A nanobody against an ApbE family protein from Eubacterium

The starting design was a 116-residue nanobody that lay against the strands of an ApbE family protein from Eubacterium, mainly through its CDR3 loop. All structures and outcomes here are model predictions rather than experimental results.

Target sequence: MQADGLVYYRVVEYETDLLIASETDQTDLMQRQVHETRKILGNYGRAVPEFFTSLEPIPVLQRDPAMIKRMKTAAAAVGVGPMAAVAGAVSASVGGVLLKQNKEVIVENGGDLFIKTDKTRRVAIDAGRSSFKDLALKIKPASHPIGICTSSGTVGHSLSFGKADAATVVSEDVYLSDAAATALGNRVRTHEDISSAIEWIKGIAGIKGALIIVDNRMGAWGEIELD

Starting nanobody: QVQLVESGGGLVQPGGRLRLSCAASGFTLSFASIQWYRQSPGTERELVAAIKKWKGDADYGDSVKGRFTISRDNAKTTVYLEMNSLKPEDTATYYCSAIVLLLQYWGRGTQVTVSS

The predicted pose of the binder on its target:
């Protein structure tokens, strides 16, 4: 029994590239789960092509699959297209299955983290080449998973129109954390935008904390504990 | 359990060279980005070099660019810092850091002293 030890493994299917930690190696199960998750996304996008391309919310339909409803709902809450929540959706799909058999689960999808831990963990924030090079959040144990998602206008593949070096959002809903990180990053062109972006995200139900970094400036709100 | 153990520090004359090693265990080395930091008493920790996960693209602090080289040996699970043309200003405790699944881990450090 390795209460303090986790097994680290990688699952890849096309552009989906996950690093996972859990008490046991679940590689085969997770490969199947990623495949099924991508199948749901692919089938929906073929039937509703704007699902893949919209930069704005699209209506939630009663007949939508549950994952699609959650993506659309999270995206609408922050005024972005549903694909802004895709990394969160994949992480939640994988993490949710893992939590049925594991007490501790960590799923990294790019810069996005789905984490349930029984230990305090130091989570690194990649702020590119900003002046904040050794930056991390202290994440305390919780009875539920937490989504910690970061969007960068200077790094990554997401459709970010802002110039923040990092826009990090913490919530109990990794779909929401993912979509909100994108929306938060979009609101920041310069360090002068930090205050207004923080005031905006404070008004979003379900957000527990946010962090913005631009060059040598930082703004933080809520349940953000820097280490 | 993740562990990082630095070695290879010591006393060297200006213009000399050293190679630091960071032996990593408890994770697959290619899953991690690895950094070397240094710190002198009374100063903040300074990023010296980093090597990214997967392909292993390297990056360097301005003060060491061209003199230091970071590399990775996945078979030996070890990251190296080749330090050439050492200056008294390079005197510091050097720390290895790893980030895997966004979780950050630190070694205990190894001392490098550049002095006549």
């Amino acid at each position: 029994m390795q209460a303090d030890g986790l097994v680290y493994y990688r699952v890849v299917e096309y552009e989906t590239d996950l690093l996972i930690a859990s008490e046991t190696d679940q590689t085969d199960l997770m490969q199947r789960q990623v495949h099924e998750t991508r199948k749901i996304l692919g089938n929906y996008g073929r039937a509703v092509p704007e699902f893949f391309t919209s930069l704005e919310p699209i209506p939630v339909l009663q007949r939508d699959p549950a994952m699609i409803k959650r993506m659309k709902t999270a995206a609408a809450a922050v005024g972005v297209g549903p694909m802004a929540a895709v990394a969160g959706a994949v992480s939640a799909s994988v993490g949710g299955v893992l939590l049925k058999q594991n007490k501790e689960v960590i799923v990294e999808n790019g810069g996005d983290l789905f984490i349930k831990t029984d230990k305090t963990r130091r989570v690194a924030i990649d702020a590119g080449r900003s002046s904040f090079k050794d930056l991390a959040l202290k994440i305390k144990p919780a009875s539920h998973p937490i989504g910690i998602c970061t969007s960068s206008g200077t790094v990554g593949h997401s459709l970010s129109f802002g110039k923040a070096d990092a826009a990090t959002v913490v919530s109990e809903d990794v779909y929401l954390s993912d979509a909100a990180a994108t929306a938060l990053g979009n609101r920041v062109r310069t360090h002068e935008d930090i205050s207004s972006a923080i005031e905006w995200i404070k008004g979003i139900a379900g957000i527990k904390g946010a962090l913005i970094i631009v060059d040598n400036r930082m703004g933080a709100w809520g349940e953000i504990e820097l280490d | 359990q993740v562990q990082l153990v630095e070695s290879g520090g010591g006393l060297v004359q200006p213009g000399g060279r050293l190679r630091l090693s960071c032996a990593a265990s408890g994770f697959t080395l290619s899953f991690a980005s690895i950094q070397w930091y240094r710190q002198s008493p009374g100063t903040e920790r300074e990023l010296v070099a980093a090597i990214k996960k997967w392909k292993g693209d390297a990056d360097y602090g301005d003060s060491v660019k061209g003199r230091f080289t970071i590399s990775r040996d996945n078979a030996k699970t070890t990251v190296y810092l080749e330090m050439n043309s050492l200056k008294p200003e390079d005197t510091a405790t050097y720390y290895c850091s790893a980030i895997v699944l966004l979780l950050q881990y630190w070694g205990r450090g190894t001392q490098v002293t550049v002095s006549s």

Residues are numbered sequentially along each chain, not by an antibody scheme. In CDR3, Leu102 and Gln104 formed backbone hydrogen bonds with the target's Ala124 and Arg122, while Val100, Leu101 and Tyr105 met the target's Tyr8. Phe31 in CDR1 and Trp54 in CDR2 rested near the target's Arg10 and Leu19, and the nanobody's Lys53 formed a salt bridge with Glu108. Framework residues Tyr37 and Trp106 reached the target loop carrying Lys133 and Asp134. Each mutant was made from, and compared with, the best design so far, called the current lead.

The first mutant carried F31V, and predicted affinity fell sharply. Phe31 had covered the target's Tyr8, Tyr9, Arg10 and Leu19, whereas the mutant could not be placed on the target with confidence. Valine is short and branches close to the backbone, so it probably could not reach across this patch. The starting design remained the current lead.

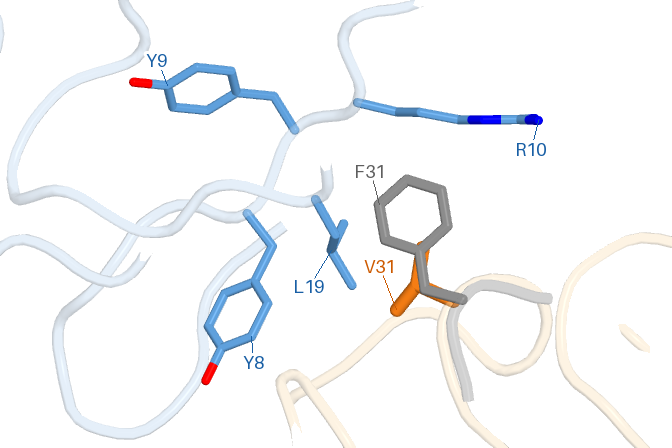
F31V beside the target's Tyr8, Tyr9, Arg10 and Leu19, with the old side chain in gray, the new one in orange and target residues in blue. Here and below, any dashes link polar atoms that lie close in one sampled model; the text counts only contacts that most of the models share.

With L101V, predicted affinity rose. In CDR3, Leu101 had touched the target's Tyr8, Leu19, Ile20, Ala21, Ile106 and Glu108, and valine kept all but Glu108. Elsewhere, the nanobody's Val2 gained contact with Tyr8, and Tyr37 lost its hydrogen bond to the backbone of the target's Lys133. Leucine may have been too bulky for this mostly hydrophobic site. This mutant became the current lead.

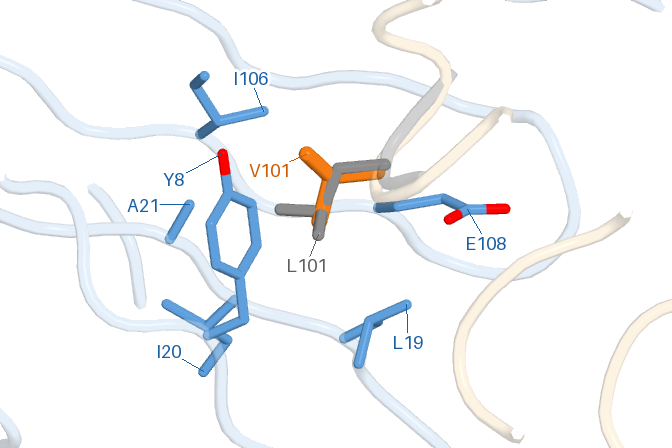
L101V among the target's Tyr8, Leu19, Ile20, Ala21, Ile106 and Glu108.

F31Y+L103A was predicted to impair binding. It added a hydroxyl to the ring at position 31 and cut back Leu103, a CDR3 residue that had leaned on the target's Ile106 and Arg121. No reliable binding arrangement emerged. Losing that hydrophobic cover was a plausible cause, but this mutant alone could not separate the two changes, and neither was kept.

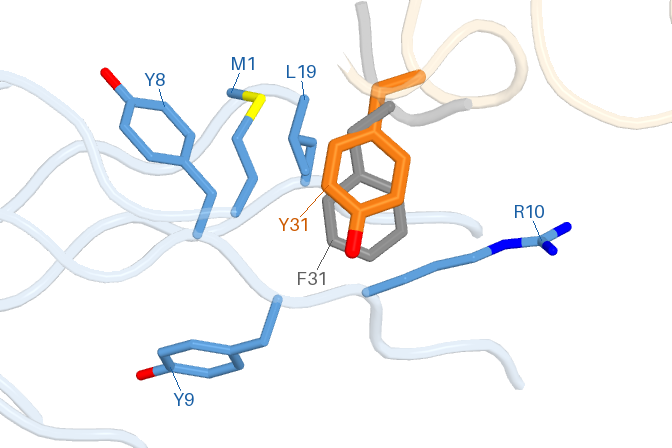
F31Y, from F31Y+L103A, near the target's Tyr8, Tyr9, Arg10 and Leu19.

W54E was predicted to be neutral. Trp54 had lain against the target's Arg10, and glutamate formed a salt bridge with the same residue. Arginine can pair with either an aromatic ring or a carboxylate, so one interaction apparently stood in for the other. The current lead retained tryptophan.

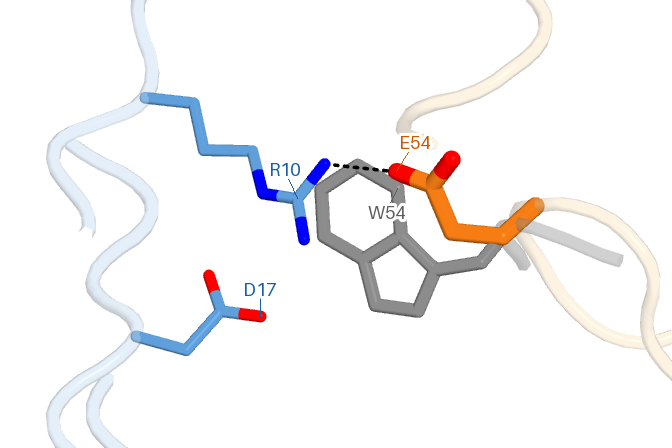
W54E near the target's Arg10 and Asp17.

Predicted affinity was much lower with F31W, and the change was discarded. Where phenylalanine had fitted against the target's Tyr8, Tyr9, Arg10 and Leu19, tryptophan left the complex without a dependable model. Its double ring was probably too large, which together with the valine result suggested limits on size in both directions.

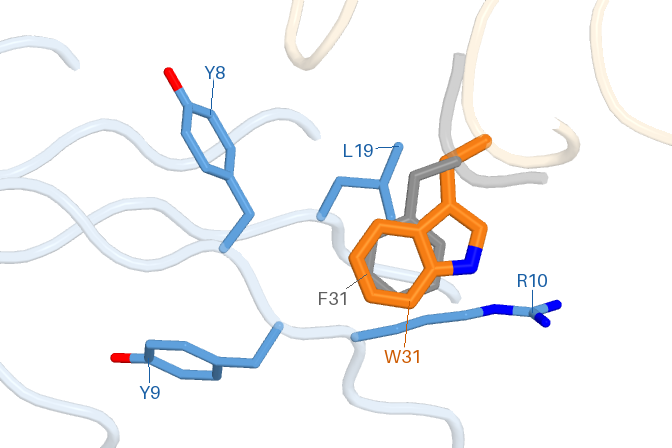
F31W beside the target's Tyr8, Tyr9, Arg10 and Leu19.

G26S+L103E was predicted to be strongly deleterious. Gly26 in CDR1 had only grazed the target's Tyr8, while Leu103 had covered Ile106 and Arg121; the mutant's placement was uncertain. Although glutamate might seem a good partner for Arg121, it would also put a charge against hydrophobic Ile106. Replacing glycine could have strained CDR1 as well, so the cause stayed unresolved. Both changes were dropped.

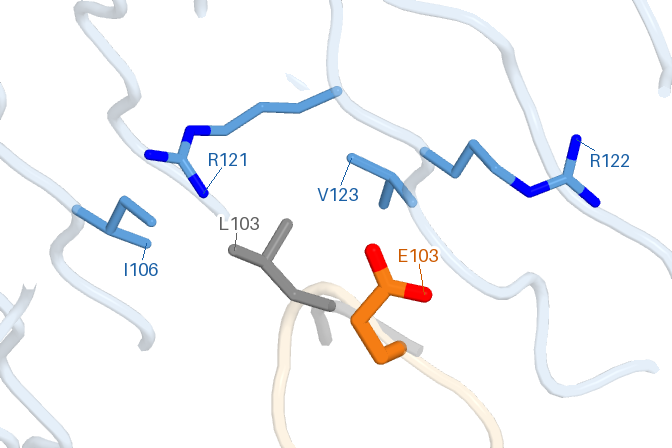
L103E, from G26S+L103E, near the target's Ile106, Arg121, Arg122 and Val123.

Q104L raised predicted affinity by a large margin. Gln104 had packed against the target's Arg122 and hydrogen-bonded to it through both backbone and side chain. Leucine kept only the backbone bond, so the contacts did not explain the gain. Perhaps leucine better suited the extended backbone shape, or cost less to remove from water. The mutant became the current lead, now carrying L101V+Q104L.

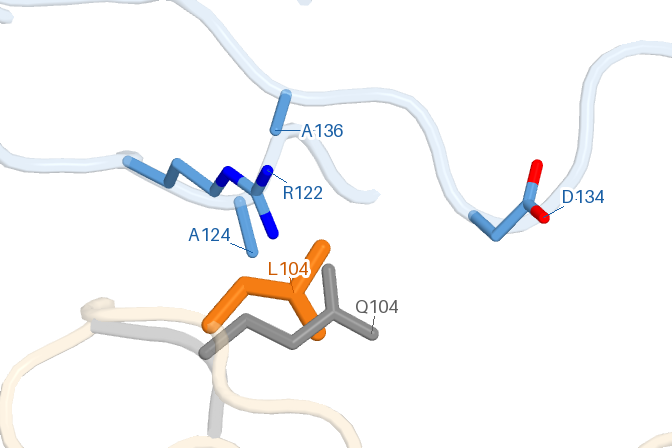
Q104L near the target's Arg122, Ala124, Asp134 and Ala136.

For F27E+I99F, predicted affinity dropped steeply. Phe27 in CDR1 had touched the target's Tyr8, and Ile99 in CDR3 had sat on Ala124. The mutant could not be positioned confidently, leaving no new contacts to inspect. Trading an aromatic ring for a charge, crowding Ala124, or both could have been responsible. Neither change was carried forward.

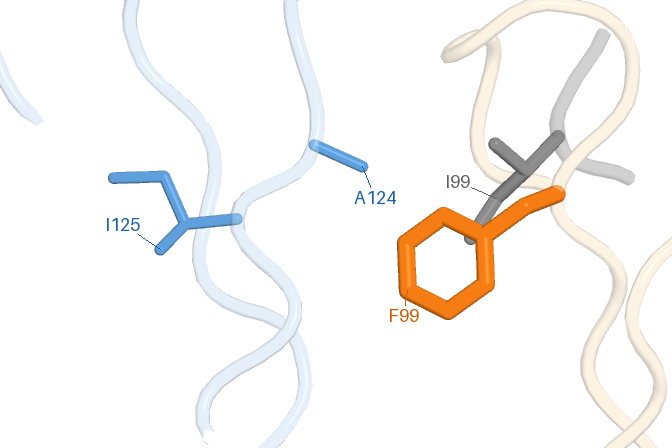
I99F, from F27E+I99F, beside the target's Ala124 and Ile125.

L104W lowered predicted affinity. Tryptophan preserved the backbone bond to the target's Arg122 and added contacts with Ala124, Asp134, Leu135 and Ala136, but the nanobody's Trp106 lost its hold on Asp134. The large ring may have displaced its neighbor, a reminder that touching more of the target need not mean fitting better. Leu104 stayed.

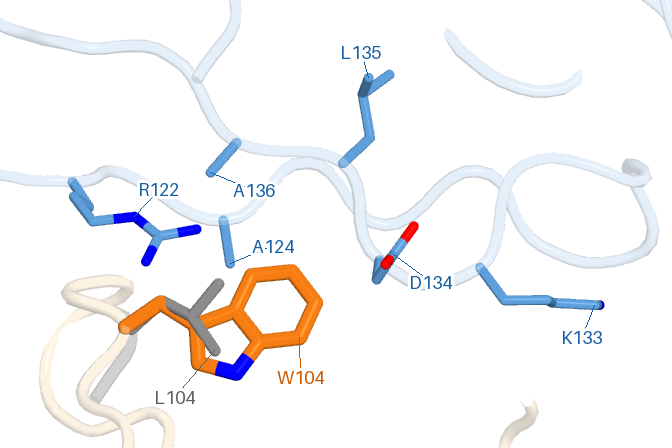
L104W near the target's Arg122, Ala124, Asp134, Leu135 and Ala136.

K53R+V101A was predicted to improve binding. Arginine maintained the salt bridge that lysine had made with the target's Glu108. Alanine still touched Tyr8 and Leu19 but gave up valine's contacts with Ile20, Ala21 and Ile106. Arginine's broad charged group may have paired better with the carboxylate, or a smaller residue may have let CDR3 settle closer, but neither change was tested alone. Both joined Q104L in the current lead.

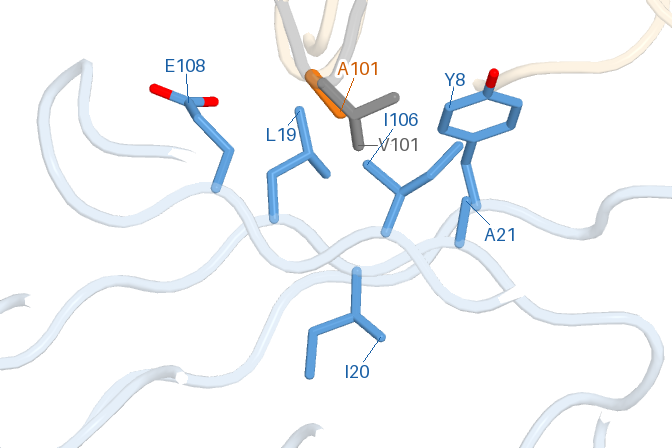
V101A, from K53R+V101A, among the target's Tyr8, Leu19, Ile20, Ala21, Ile106 and Glu108.

L102M left predicted affinity essentially unchanged. Like leucine, methionine lay against the target's Glu108, Gly111 and Leu113 and kept the backbone bond to Ala124, and it also reached Val123. The site seemed to accept either of these similarly sized hydrophobic side chains, and Leu102 was retained.

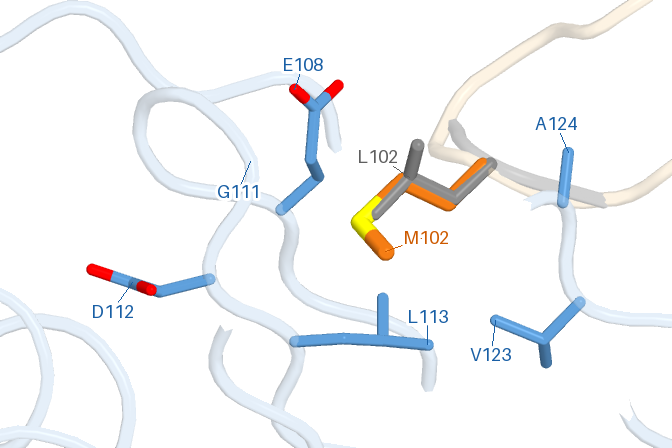
L102M among the target's Glu108, Gly111, Leu113, Val123 and Ala124.

With W54S, predicted affinity fell. Tryptophan had rested on the target's Arg10, but serine made no lasting contact, and the nanobody's Leu102 also lost touch with Leu113. Unlike glutamate, serine presumably had neither the reach nor the charge to replace the ring. The change was not kept.

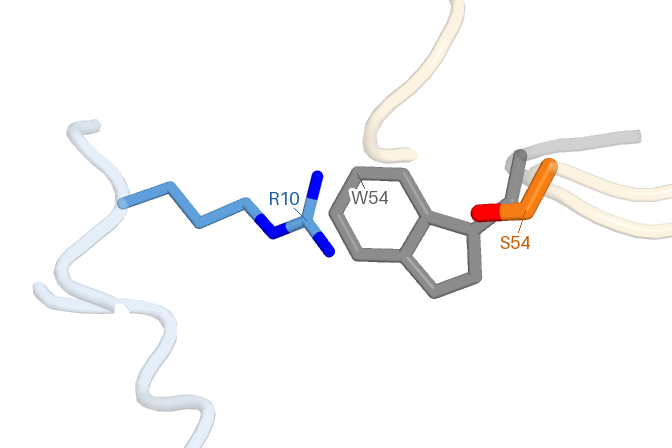
W54S near the target's Arg10.

R53V+W54Y was predicted to be deleterious. Tyrosine took over tryptophan's contact with the target's Arg10, while valine lost the salt bridge to Glu108 and found no steady partner. The missing charge pair was the likelier cause, although the changes were not separated. The current lead stood.

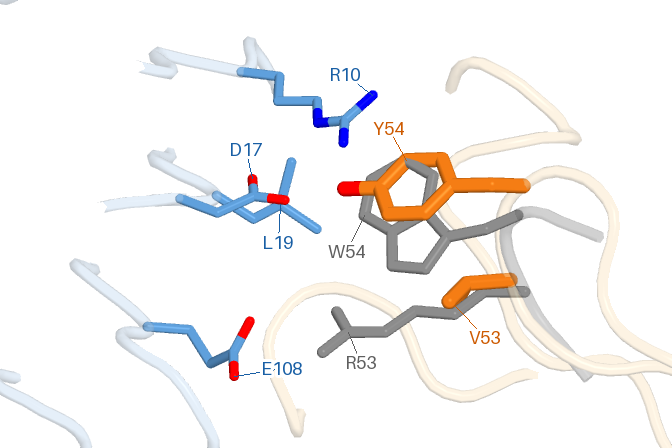
R53V+W54Y near the target's Arg10, Asp17, Leu19 and Glu108.

F31L made little difference to predicted affinity. Leucine held on to the target's Tyr8 and Leu19 while giving up phenylalanine's contacts with Tyr9 and Arg10. This suggested that hydrophobic reach mattered more than an aromatic ring, though the earlier valine had been tried on a different lead. Phe31 remained.

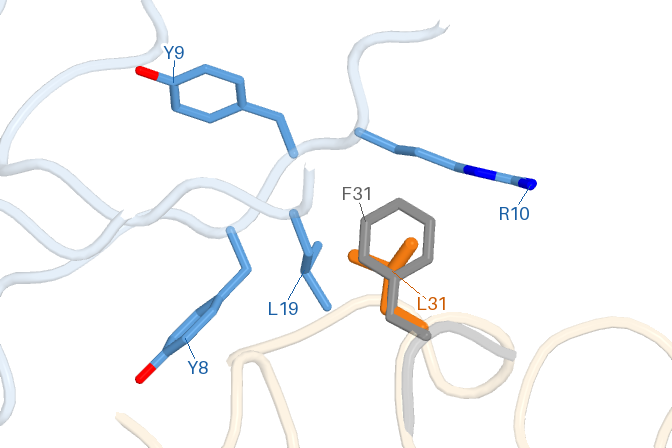
F31L beside the target's Tyr8, Tyr9, Arg10 and Leu19.

F31Y+L103I was predicted to be neutral and was not adopted. Tyrosine reproduced phenylalanine's contacts with the target's Tyr8, Tyr9, Arg10 and Leu19, and isoleucine matched leucine's with Ile106 and Arg121. Since tyrosine was tolerated here, alanine became the likelier source of the loss in F31Y+L103A, although the lead had changed in between.

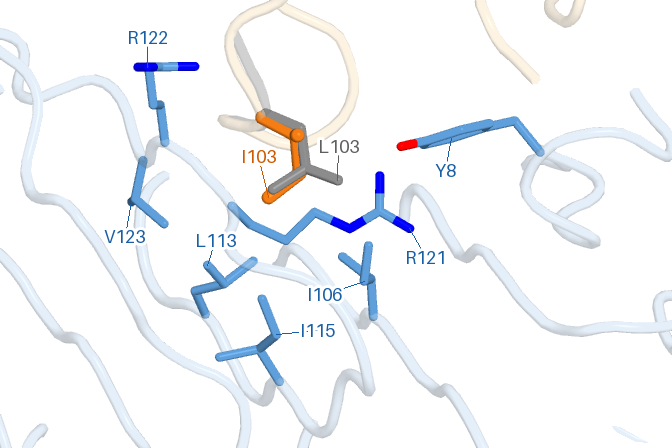
L103I, from F31Y+L103I, near the target's Ile106, Leu113, Ile115, Arg121 and Val123.

The best design overall carried K53R+L101A+Q104L. Its predicted affinity was much higher than that of the starting design, and its interface was modelled with confidence.

Final nanobody: QVQLVESGGGLVQPGGRLRLSCAASGFTLSFASIQWYRQSPGTERELVAAIKRWKGDADYGDSVKGRFTISRDNAKTTVYLEMNSLKPEDTATYYCSAIVALLLYWGRGTQVTVSS

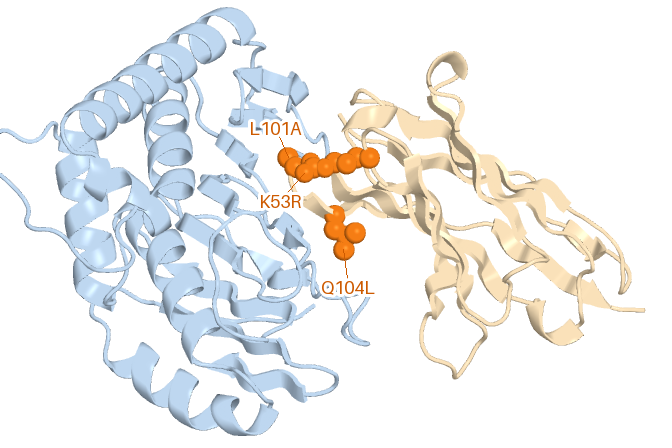
The final complex, with the target in pale blue, the nanobody in pale orange and side chains that differ from the start as orange spheres.

Against this target, the predictions favored a CDR3 held by backbone hydrogen bonds from positions 102 and 104 to the target's Ala124 and Arg122. Leucine was preferred at 104 over glutamine or tryptophan, and leucine or methionine served at 102. Position 101, facing the target's Tyr8 and Leu19, did best with a small nonpolar side chain, while 103 appeared to need leucine or isoleucine over Ile106 and Arg121.

Outside CDR3, the predictions favored a medium-to-large hydrophobic residue at 31 (phenylalanine, leucine or probably tyrosine), a positive charge at 53 for the target's Glu108, and an aromatic ring or glutamate at 54 for Arg10. They argued against valine or tryptophan at 31, serine at 54 and tryptophan at 104. With less certainty, because these came in pairs, they also discouraged alanine or glutamate at 103, valine at 53, serine at 26, glutamate at 27 and phenylalanine at 99.